Side-chain replacements in a minibinder for an HxlR family regulator

The target, an HxlR family transcriptional regulator from Actinomycetes: MARTTGALPTFDPACPMSTFPIQVGGKWTGMIVLCLEAGPRRFGVLRHHLRPISAKVLAQTLLAMDRDGLVRRRPLAGTDDGGVEYELTPLGRTLLGVIEHVRAWSRDNLGELTRARDAFDEANAPWQGEARASAQEAAAH

The starting binder, 81 residues long: DLEEELYELFEKAIDYVKDKKENGVKLDEDDVDDILYAVIRYFFMKNDDDGEYFDDFFNDAEFDDELDAFIKALKEIIKEQ

Predicted structure:
Amino acid sequence: MARTTGALPTFDPACPMSTFPIQVGGKWTGMIVLCLEAGPRRFGVLRHHLRPISAKVLAQTLLAMDRDGLVRRRPLAGTDDGGVEYELTPLGRTLLGVIEHVRAWSRDNLGELTRARDAFDEANAPWQGEARASAQEAAAH
Amino acid sequence: DLEEELYELFEKAIDYVKDKKENGVKLDEDDVDDILYAVIRYFFMKNDDDGEYFDDFFNDAEFDDELDAFIKALKEIIKEQ
Repeated sequence: MARTTGALPTFDPACPMSTFPIQVGGKWTGMIVLCLEAGPRRFGVLRHHLRPISAKVLAQTLLAMDRDGLVRRRPLAGTDDGGVEYELTPLGRTLLGVIEHVRAWSRDNLGELTRARDAFDEANAPWQGEARASAQEAAAH
Repeated sequence: DLEEELYELFEKAIDYVKDKKENGVKLDEDDVDDILYAVIRYFFMKNDDDGEYFDDFFNDAEFDDELDAFIKALKEIIKEQ
């Protein structure tokens, strides 16, 4: 199938590739994969280790990863039927390589990324804008 | 509504913990985390919206406040042993 160079990419909602690569890479997905590299972990261990993640966000992310086949739940052997651990599936383990590529890219571009953030934060300092807006709002009242 | 549903799940979990305590089962903070996760997971699975699970049920801060109150209640029940 020929493609027109310079055209905008097509994101067909019916195509699986339009959905999965974008949605798999949530903010916390990579960090969870790293936490699970050495073995299974309980929810509480993950929650503590990934602070300041909320219990809501961690549960949401684990559920999405479970649905996508990246992690699986394992019942804890012991006294509590409700206890589980999460572990990487073989598919989920392949994300370790992807994460290393992203980390390498970030490392290689750190200076430029930092300068860009600093320039943005200086130009858009919200406390300066908020202070001026607050003073104008108070004067109006 | 979703907030009432969540509250009912919290009450069921609290009743579960009280029952275990009355029957001499010792629960610790790891068990609280397991119960917390079970409640949250059940709530989101039941209210699944095409695998999105998430963003429109509550304001994140309000949901976190409800969870913190729930966690505190469970920990107090366990501590009273």

The target site comprises F43, G44, V45, R47, A55, K56, A59, Q60, L63, D66 and R67 in helices, R73, V84 and Y86 in strands, and R42, S54 and G83 in loops. All structures here are computer models, and every effect on binding is predicted from them rather than measured.

Replacements are always in the binder, and each mutant is compared with the baseline, the best design so far. The first baseline is the starting binder, which cannot be placed reliably on the target.

Problem. What does Y53→W do in the loop after helix 2?

Solution. It is predicted to leave stability about the same. Neither aromatic ring gives a reliable placement, and the baseline keeps Y53.

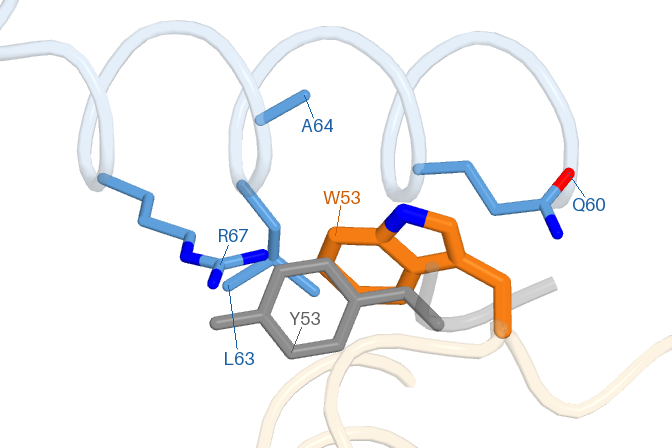
Y53→W near target Q60, L63 and R67, with the old side chain gray, the new one orange and target residues blue. These views use one predicted model apiece and draw its polar contacts as dashes; the text follows the consensus of the predictions, so the two can differ.

Problem. How do D33→S in helix 2 and F63→I in helix 3 fare?

Solution. The pair is computed to be unfavorable and is dropped. It removes a charge and an aromatic ring, but with both models uncertain, no contact explains the result.

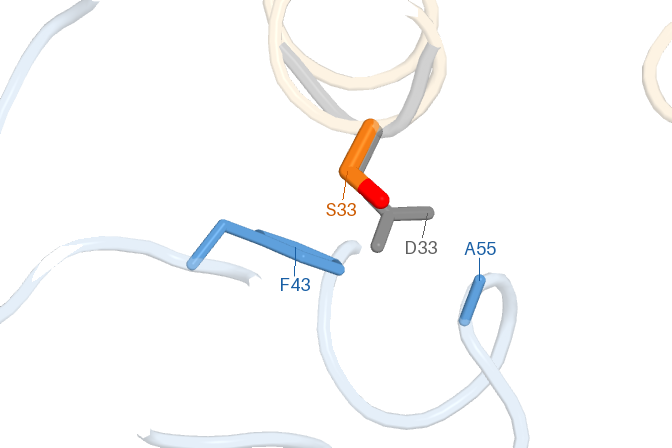
D33→S near target F43 and A55, with the old binder overlaid on the new pose.

Problem. What follows from D33→L and L36→R in helix 2?

Solution. They are predicted to destabilize the complex. The helix loses an acid and gains a base, yet its placement remains too doubtful to establish a cause. The baseline stands.

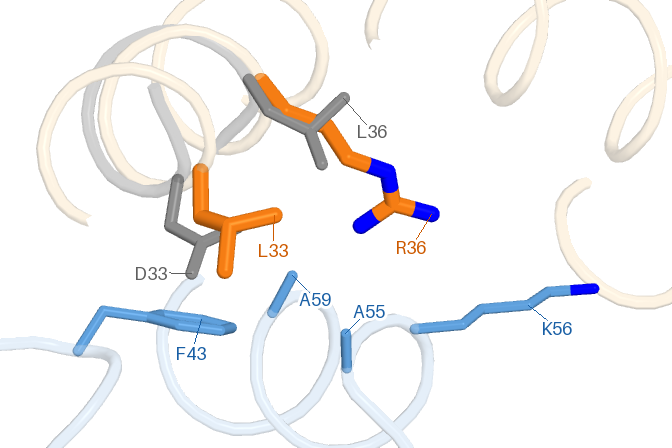
D33→L and L36→R near target F43, A55 and K56, with the old binder overlaid on the new pose.

Problem. What is the effect of D34→Y in helix 2?

Solution. This replacement is computed to be unfavorable, so D34 stays. A small acid becomes a bulky ring, with no dependable interface to show why that matters.

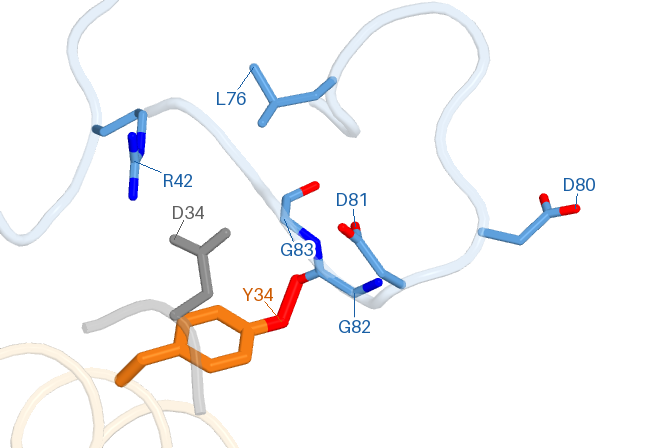
D34→Y near target R42, D81 and G83.

Problem. What happens with loop replacement F58→Y plus F63→Y and D64→N in helix 3?

Solution. The mutant is predicted to destabilize the complex and is set aside. It adds hydroxyls and removes a charge, but docking stays uncertain and the cause is unknown.

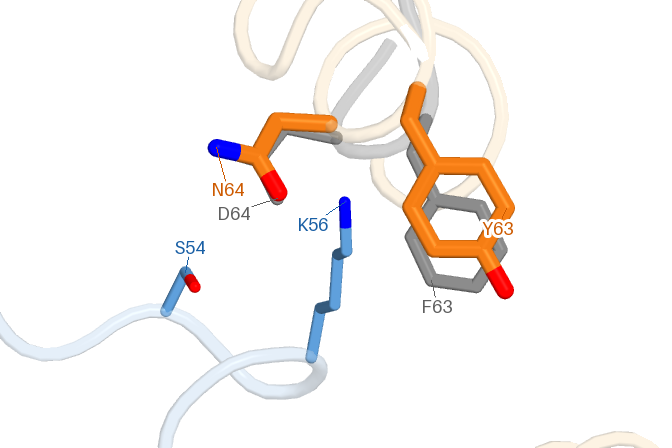
D64→N and F63→Y near target S54 and K56.

Problem. How do the loop replacements D50→K, E52→D and F54→W compare with the baseline?

Solution. They are computed to be roughly neutral and are not kept. Binder K50 and D52 find no lasting partner, while W54 only grazes target Q60.

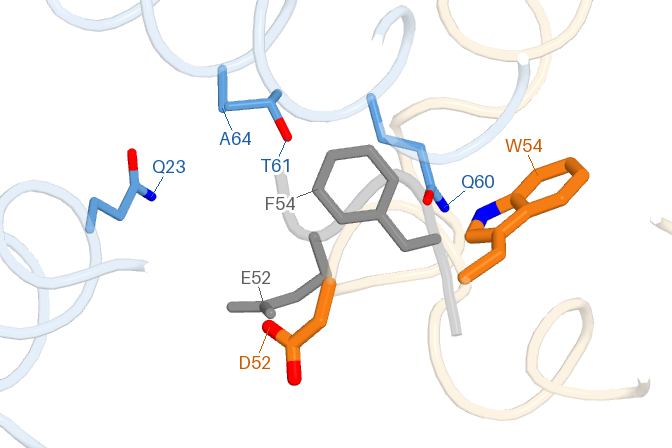
F54→W and E52→D near target Q23, Q60, T61 and A64.

Problem. What does Y37→N do in helix 2?

Solution. It is predicted to stabilize the complex greatly, and the mutant becomes the baseline. The binder now docks in a well-defined way, with N37 resting against target F43 and Y86 and hydrogen bonding to Y86. A compact amide probably fits where tyrosine is too bulky, letting the rest of the helix settle onto the target.

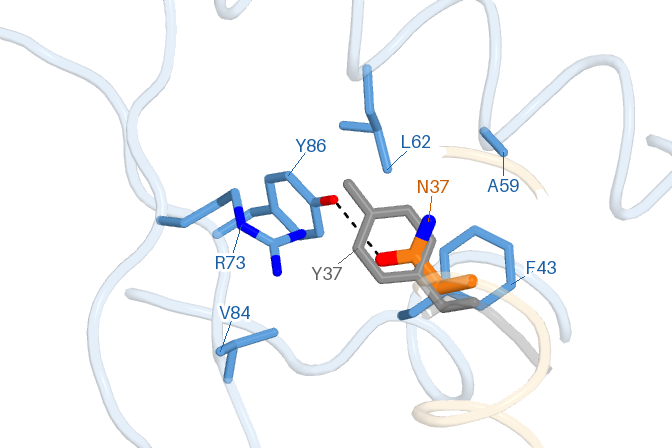
Y37→N near target F43, A59 and Y86.

Problem. How does helix 2 respond to D33→E with D34→M?

Solution. The pair is computed to be strongly unfavorable and is discarded. In the baseline, binder D33 lies against target G44 and forms a salt bridge with R47, while binder D34 packs and pairs with target R42. The mutant has no reliable placement. Glutamate keeps its charge and methionine does not, making position 34 the likelier cause.

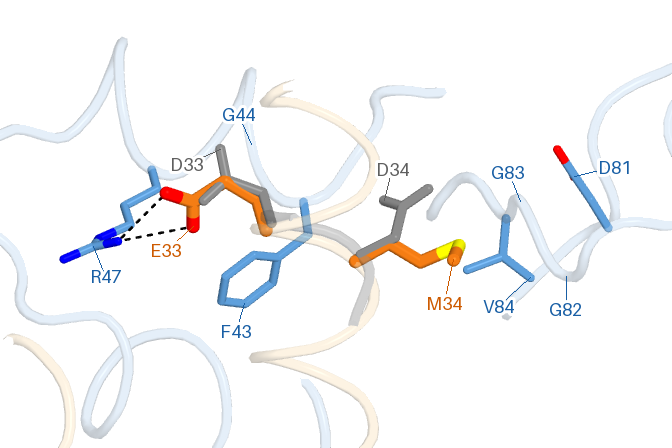
D33→E and D34→M near target F43, G44, R47 and G83.

Problem. What comes of F44→M in helix 2 and L67→Y in helix 3?

Solution. Little change in stability is predicted, and the baseline stands. Binder M44 covers target K56 and Q60 as phenylalanine does, suggesting that either hydrophobic side chain can serve. Binder Y67 presses against target K56, where leucine only brushes A55 and K56. Elsewhere, binder Y53 gains packing on target L63, but D30, N37 and F63 each lose some, and binder K75 approaches the like-charged target R47. These shifts may cancel.

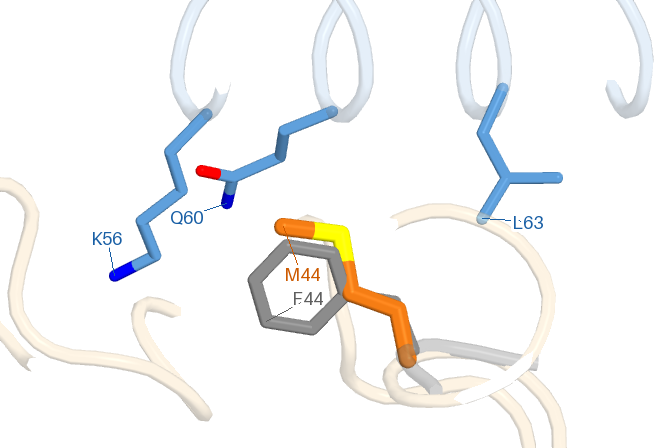
F44→M near target K56, Q60 and L63.

Problem. What is the result of K20→L in helix 1, D34→E in helix 2 and loop replacement F54→L?

Solution. Together they are predicted to destabilize the complex severely and are dropped. The defined docking disappears, including the salt bridge from binder D34 to target R42 and the backbone hydrogen bond from binder F54 to target Q60. Binder K20 has no regular partner to lose. Glutamate may be too long at 34, although the other replacements could contribute.

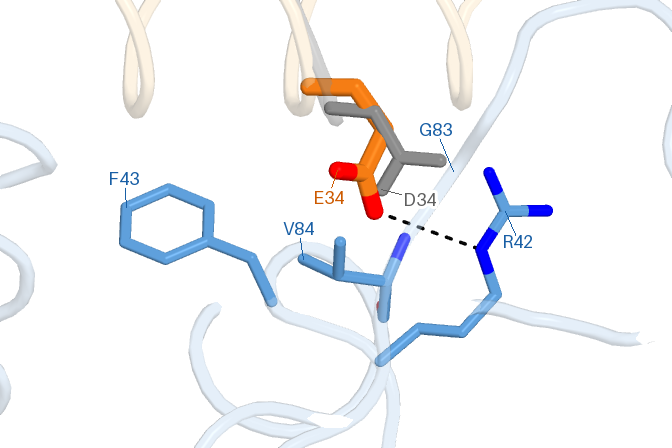
D34→E near target R42, F43, G83 and V84.

Problem. How do D33→E and M45→I fare in helix 2?

Solution. This combination is computed to be favorable, and both enter the baseline. Binder E33 retains the contact with target G44 and the salt bridge to R47, and I45 takes over methionine's packing on target L63. Binder Y53 also gains packing on L63, while N37 loses it on target Y86 and I40 on target K56. These contacts do not clearly explain the gain. The tolerance of E33 does point to D34→M as the problem in the earlier pair.

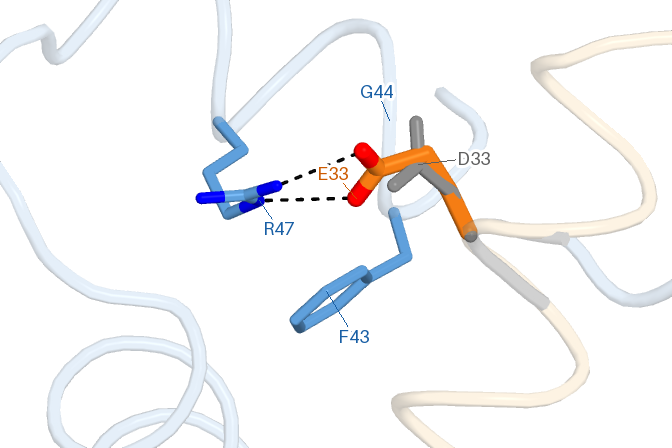
D33→E near target F43, G44 and R47.

Problem. What do D30→Q, D31→Q and E33→D do at the start of helix 2?

Solution. A large destabilization is predicted, so none is kept. In the baseline, binder D30 skims target R42, G44 and V45, D31 pairs with R42, and E33 pairs with R47. The mutant cannot be placed reliably. Since aspartate at 33 supports docking in an earlier baseline, the glutamines are more suspect, especially the one that removes the D31 charge.

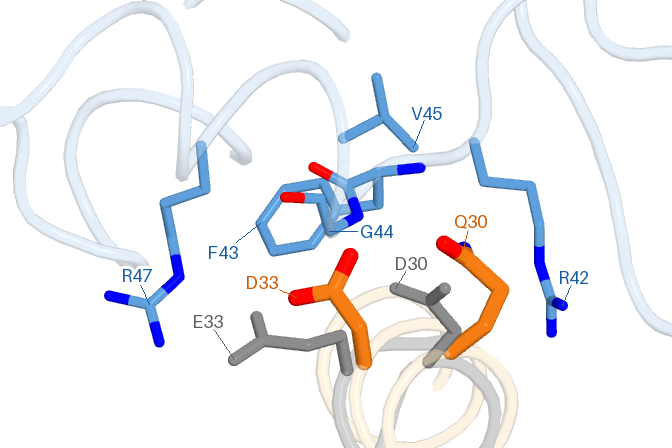
E33→D and D30→Q near target R42, G44 and R47, with the mutant overlaid on the earlier design's pose.

Problem. What happens with loop replacement V25→N, N37→L in helix 2 and L67→Y in helix 3?

Solution. The mutant is computed to be highly unfavorable and is set aside. Binder L37 packs against target F43, A59 and Y86 but cannot make asparagine's hydrogen bond to Y86. Binder position 25 hardly meets target D81 either way, and position 67 shifts from target K56 to R47 and A55. Binder D64 gains contacts with target S54 and A55, while binder L36 loses its packing on A55 and I40 on A55 and A59. The missing hydrogen bond and looser helix 2 plausibly outweigh the gains.

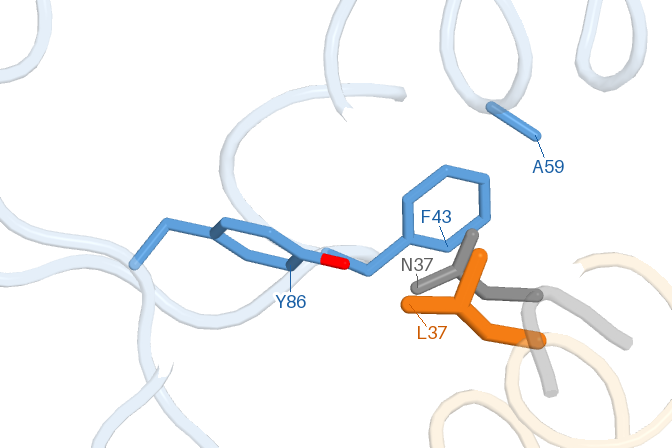
N37→L near target F43, A59 and Y86.

Problem. What is the effect of D30→L in helix 2, loop replacement D48→A and I71→L in helix 3?

Solution. They are predicted to stabilize the complex, and all three join the baseline. Binder L30 nestles against target R42, G44 and V45, which aspartate only skims. Position 48 remains without a steady partner, position 71 still just brushes target R47, and binder Y53 loses packing on target A64. Leucine covering nonpolar surface at 30 is the likeliest explanation, though it is not tested alone.

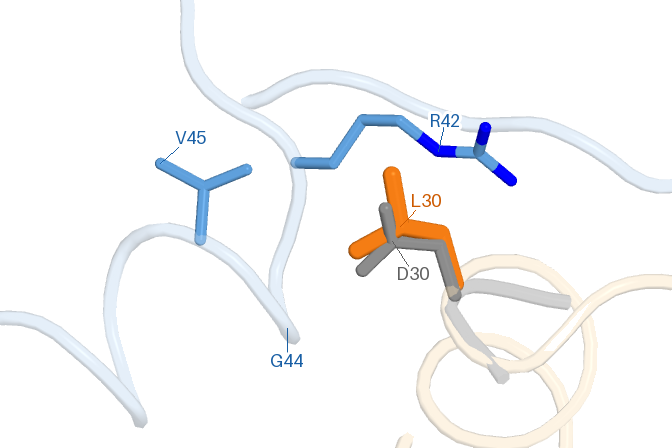
D30→L near target R42, G44 and V45.

Problem. What does E8→D do in helix 1?

Solution. It is computed to make essentially no difference, and E8 stays. Neither acid makes lasting contact with the target, which probably explains why length matters little here.

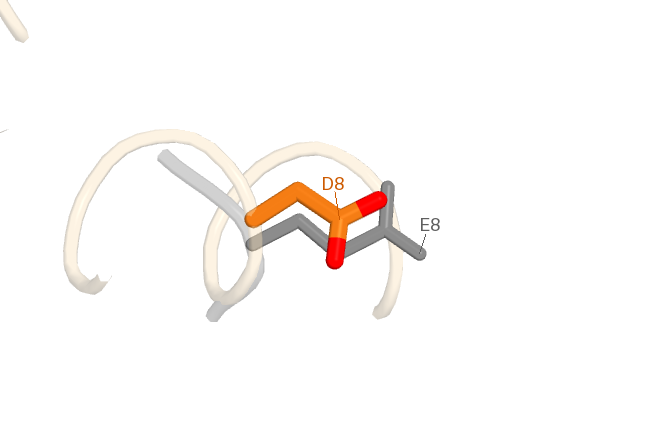
E8→D, with no target residue close enough to be drawn.

Problem. How do L36→N in helix 2 and D60→N in helix 3 fare?

Solution. The pair is predicted to destabilize the complex markedly and is dropped. Binder N36 scarcely reaches target A55, against which leucine packs, and neutral N60 gives up the salt bridge to target K56. That lysine gains contacts with binder F58 and a salt bridge with D64, but loses packing by F44. The new partners apparently fail to compensate.

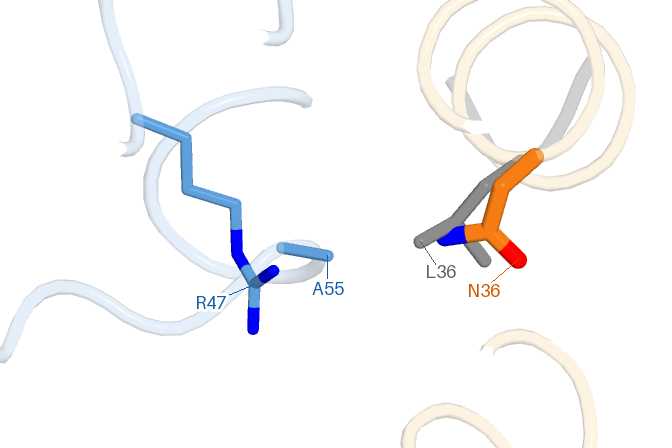
L36→N near target R47 and A55.

Problem. What follows from L36→F and R41→I in helix 2 with D60→E in helix 3?

Solution. These are computed to be very unfavorable, and the baseline stands. Binder F36 still packs on target A55. Binder I41 keeps contact with target R73 and removes a like-charge pairing there, but loses arginine's packing on L63 and salt bridge to D66. Binder E60, though acidic, no longer holds target K56. Binder I40, F44 and I45 lose packing while E33, F58 and D64 gain some. The broken salt bridges are plausible causes, but their shares cannot be separated.

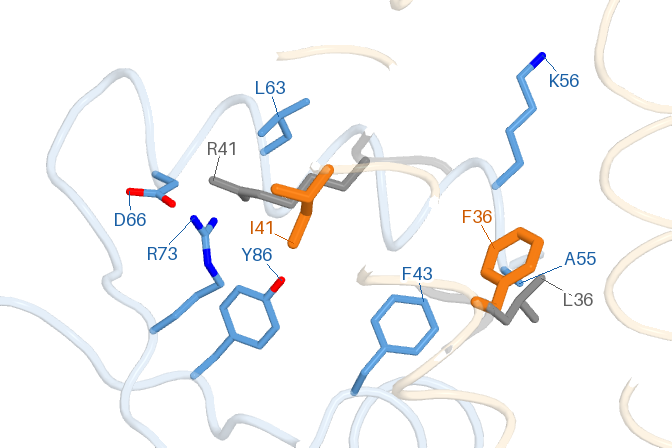
R41→I and L36→F near target A55, L63, D66 and R73.

Problem. What comes of D34→E in helix 2 with L67→A and L71→N in helix 3?

Solution. The mutant is predicted to destabilize the complex sharply and is discarded. Reliable docking vanishes, along with the salt bridge from binder D34 to target R42, the packing of L67 on target K56 and the light touch of L71 on target R47. The recurrence of D34→E suggests a need for the shorter acid, but removing the leucines could also loosen the binder's own fold.

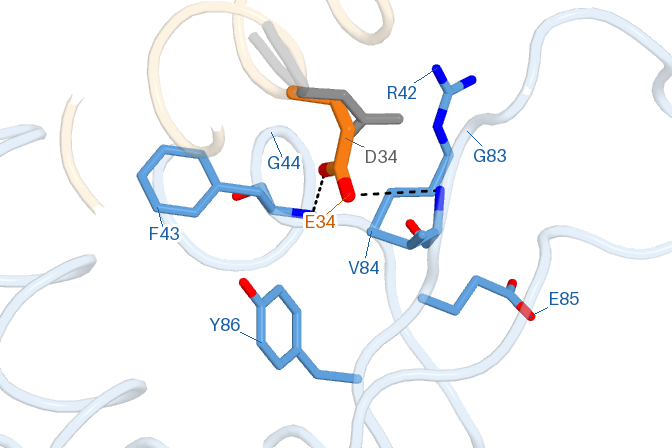
D34→E near target R42, F43, G83 and Y86.

The best design carries D30→L, D33→E, Y37→N, M45→I, D48→A and I71→L. It has a confidently modelled interface and is predicted to form a far more stable complex than the starting binder.

Its sequence: DLEEELYELFEKAIDYVKDKKENGVKLDELDVEDILNAVIRYFFIKNADDGEYFDDFFNDAEFDDELDAFLKALKEIIKEQ

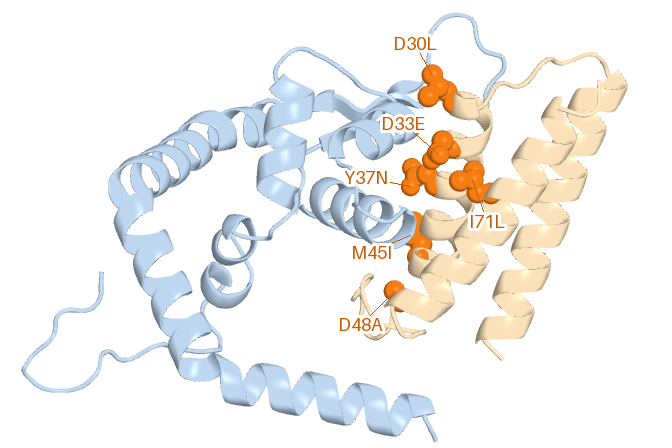
The whole final complex, with the target pale blue, the binder pale orange and side chains that differ from the start as orange spheres.

The predictions favor an interface carried by binder helix 2, with a compact polar residue at 37. Asparagine there packs on target F43 and hydrogen bonds to Y86, and its replacement of tyrosine is the only gain traced to a single change.

Around it, the models favor complementary charges: binder D31 and D34 for target R42, an acid at 33 for R47, binder R41 for target D66, and binder D60 for target K56. Nonpolar packing comes from binder L30 on target R42, G44 and V45, L36 on A55, I40 on A55 and A59, F44 or methionine on K56 and Q60, and I45 on L63. Beyond this helix, binder Y53 rests on target L63 and R67, the G51 backbone hydrogen bonds to R67, and binder F63 and L67 flank target K56.

The predictions argue against tyrosine at binder position 37 and, less firmly because other replacements accompany them, against leucine at 37, asparagine at 36, and loss of charge at 31 or 41. Aspartate appears preferable at 34 and 60, where even glutamate occurs only in mutants computed to be strongly unfavorable.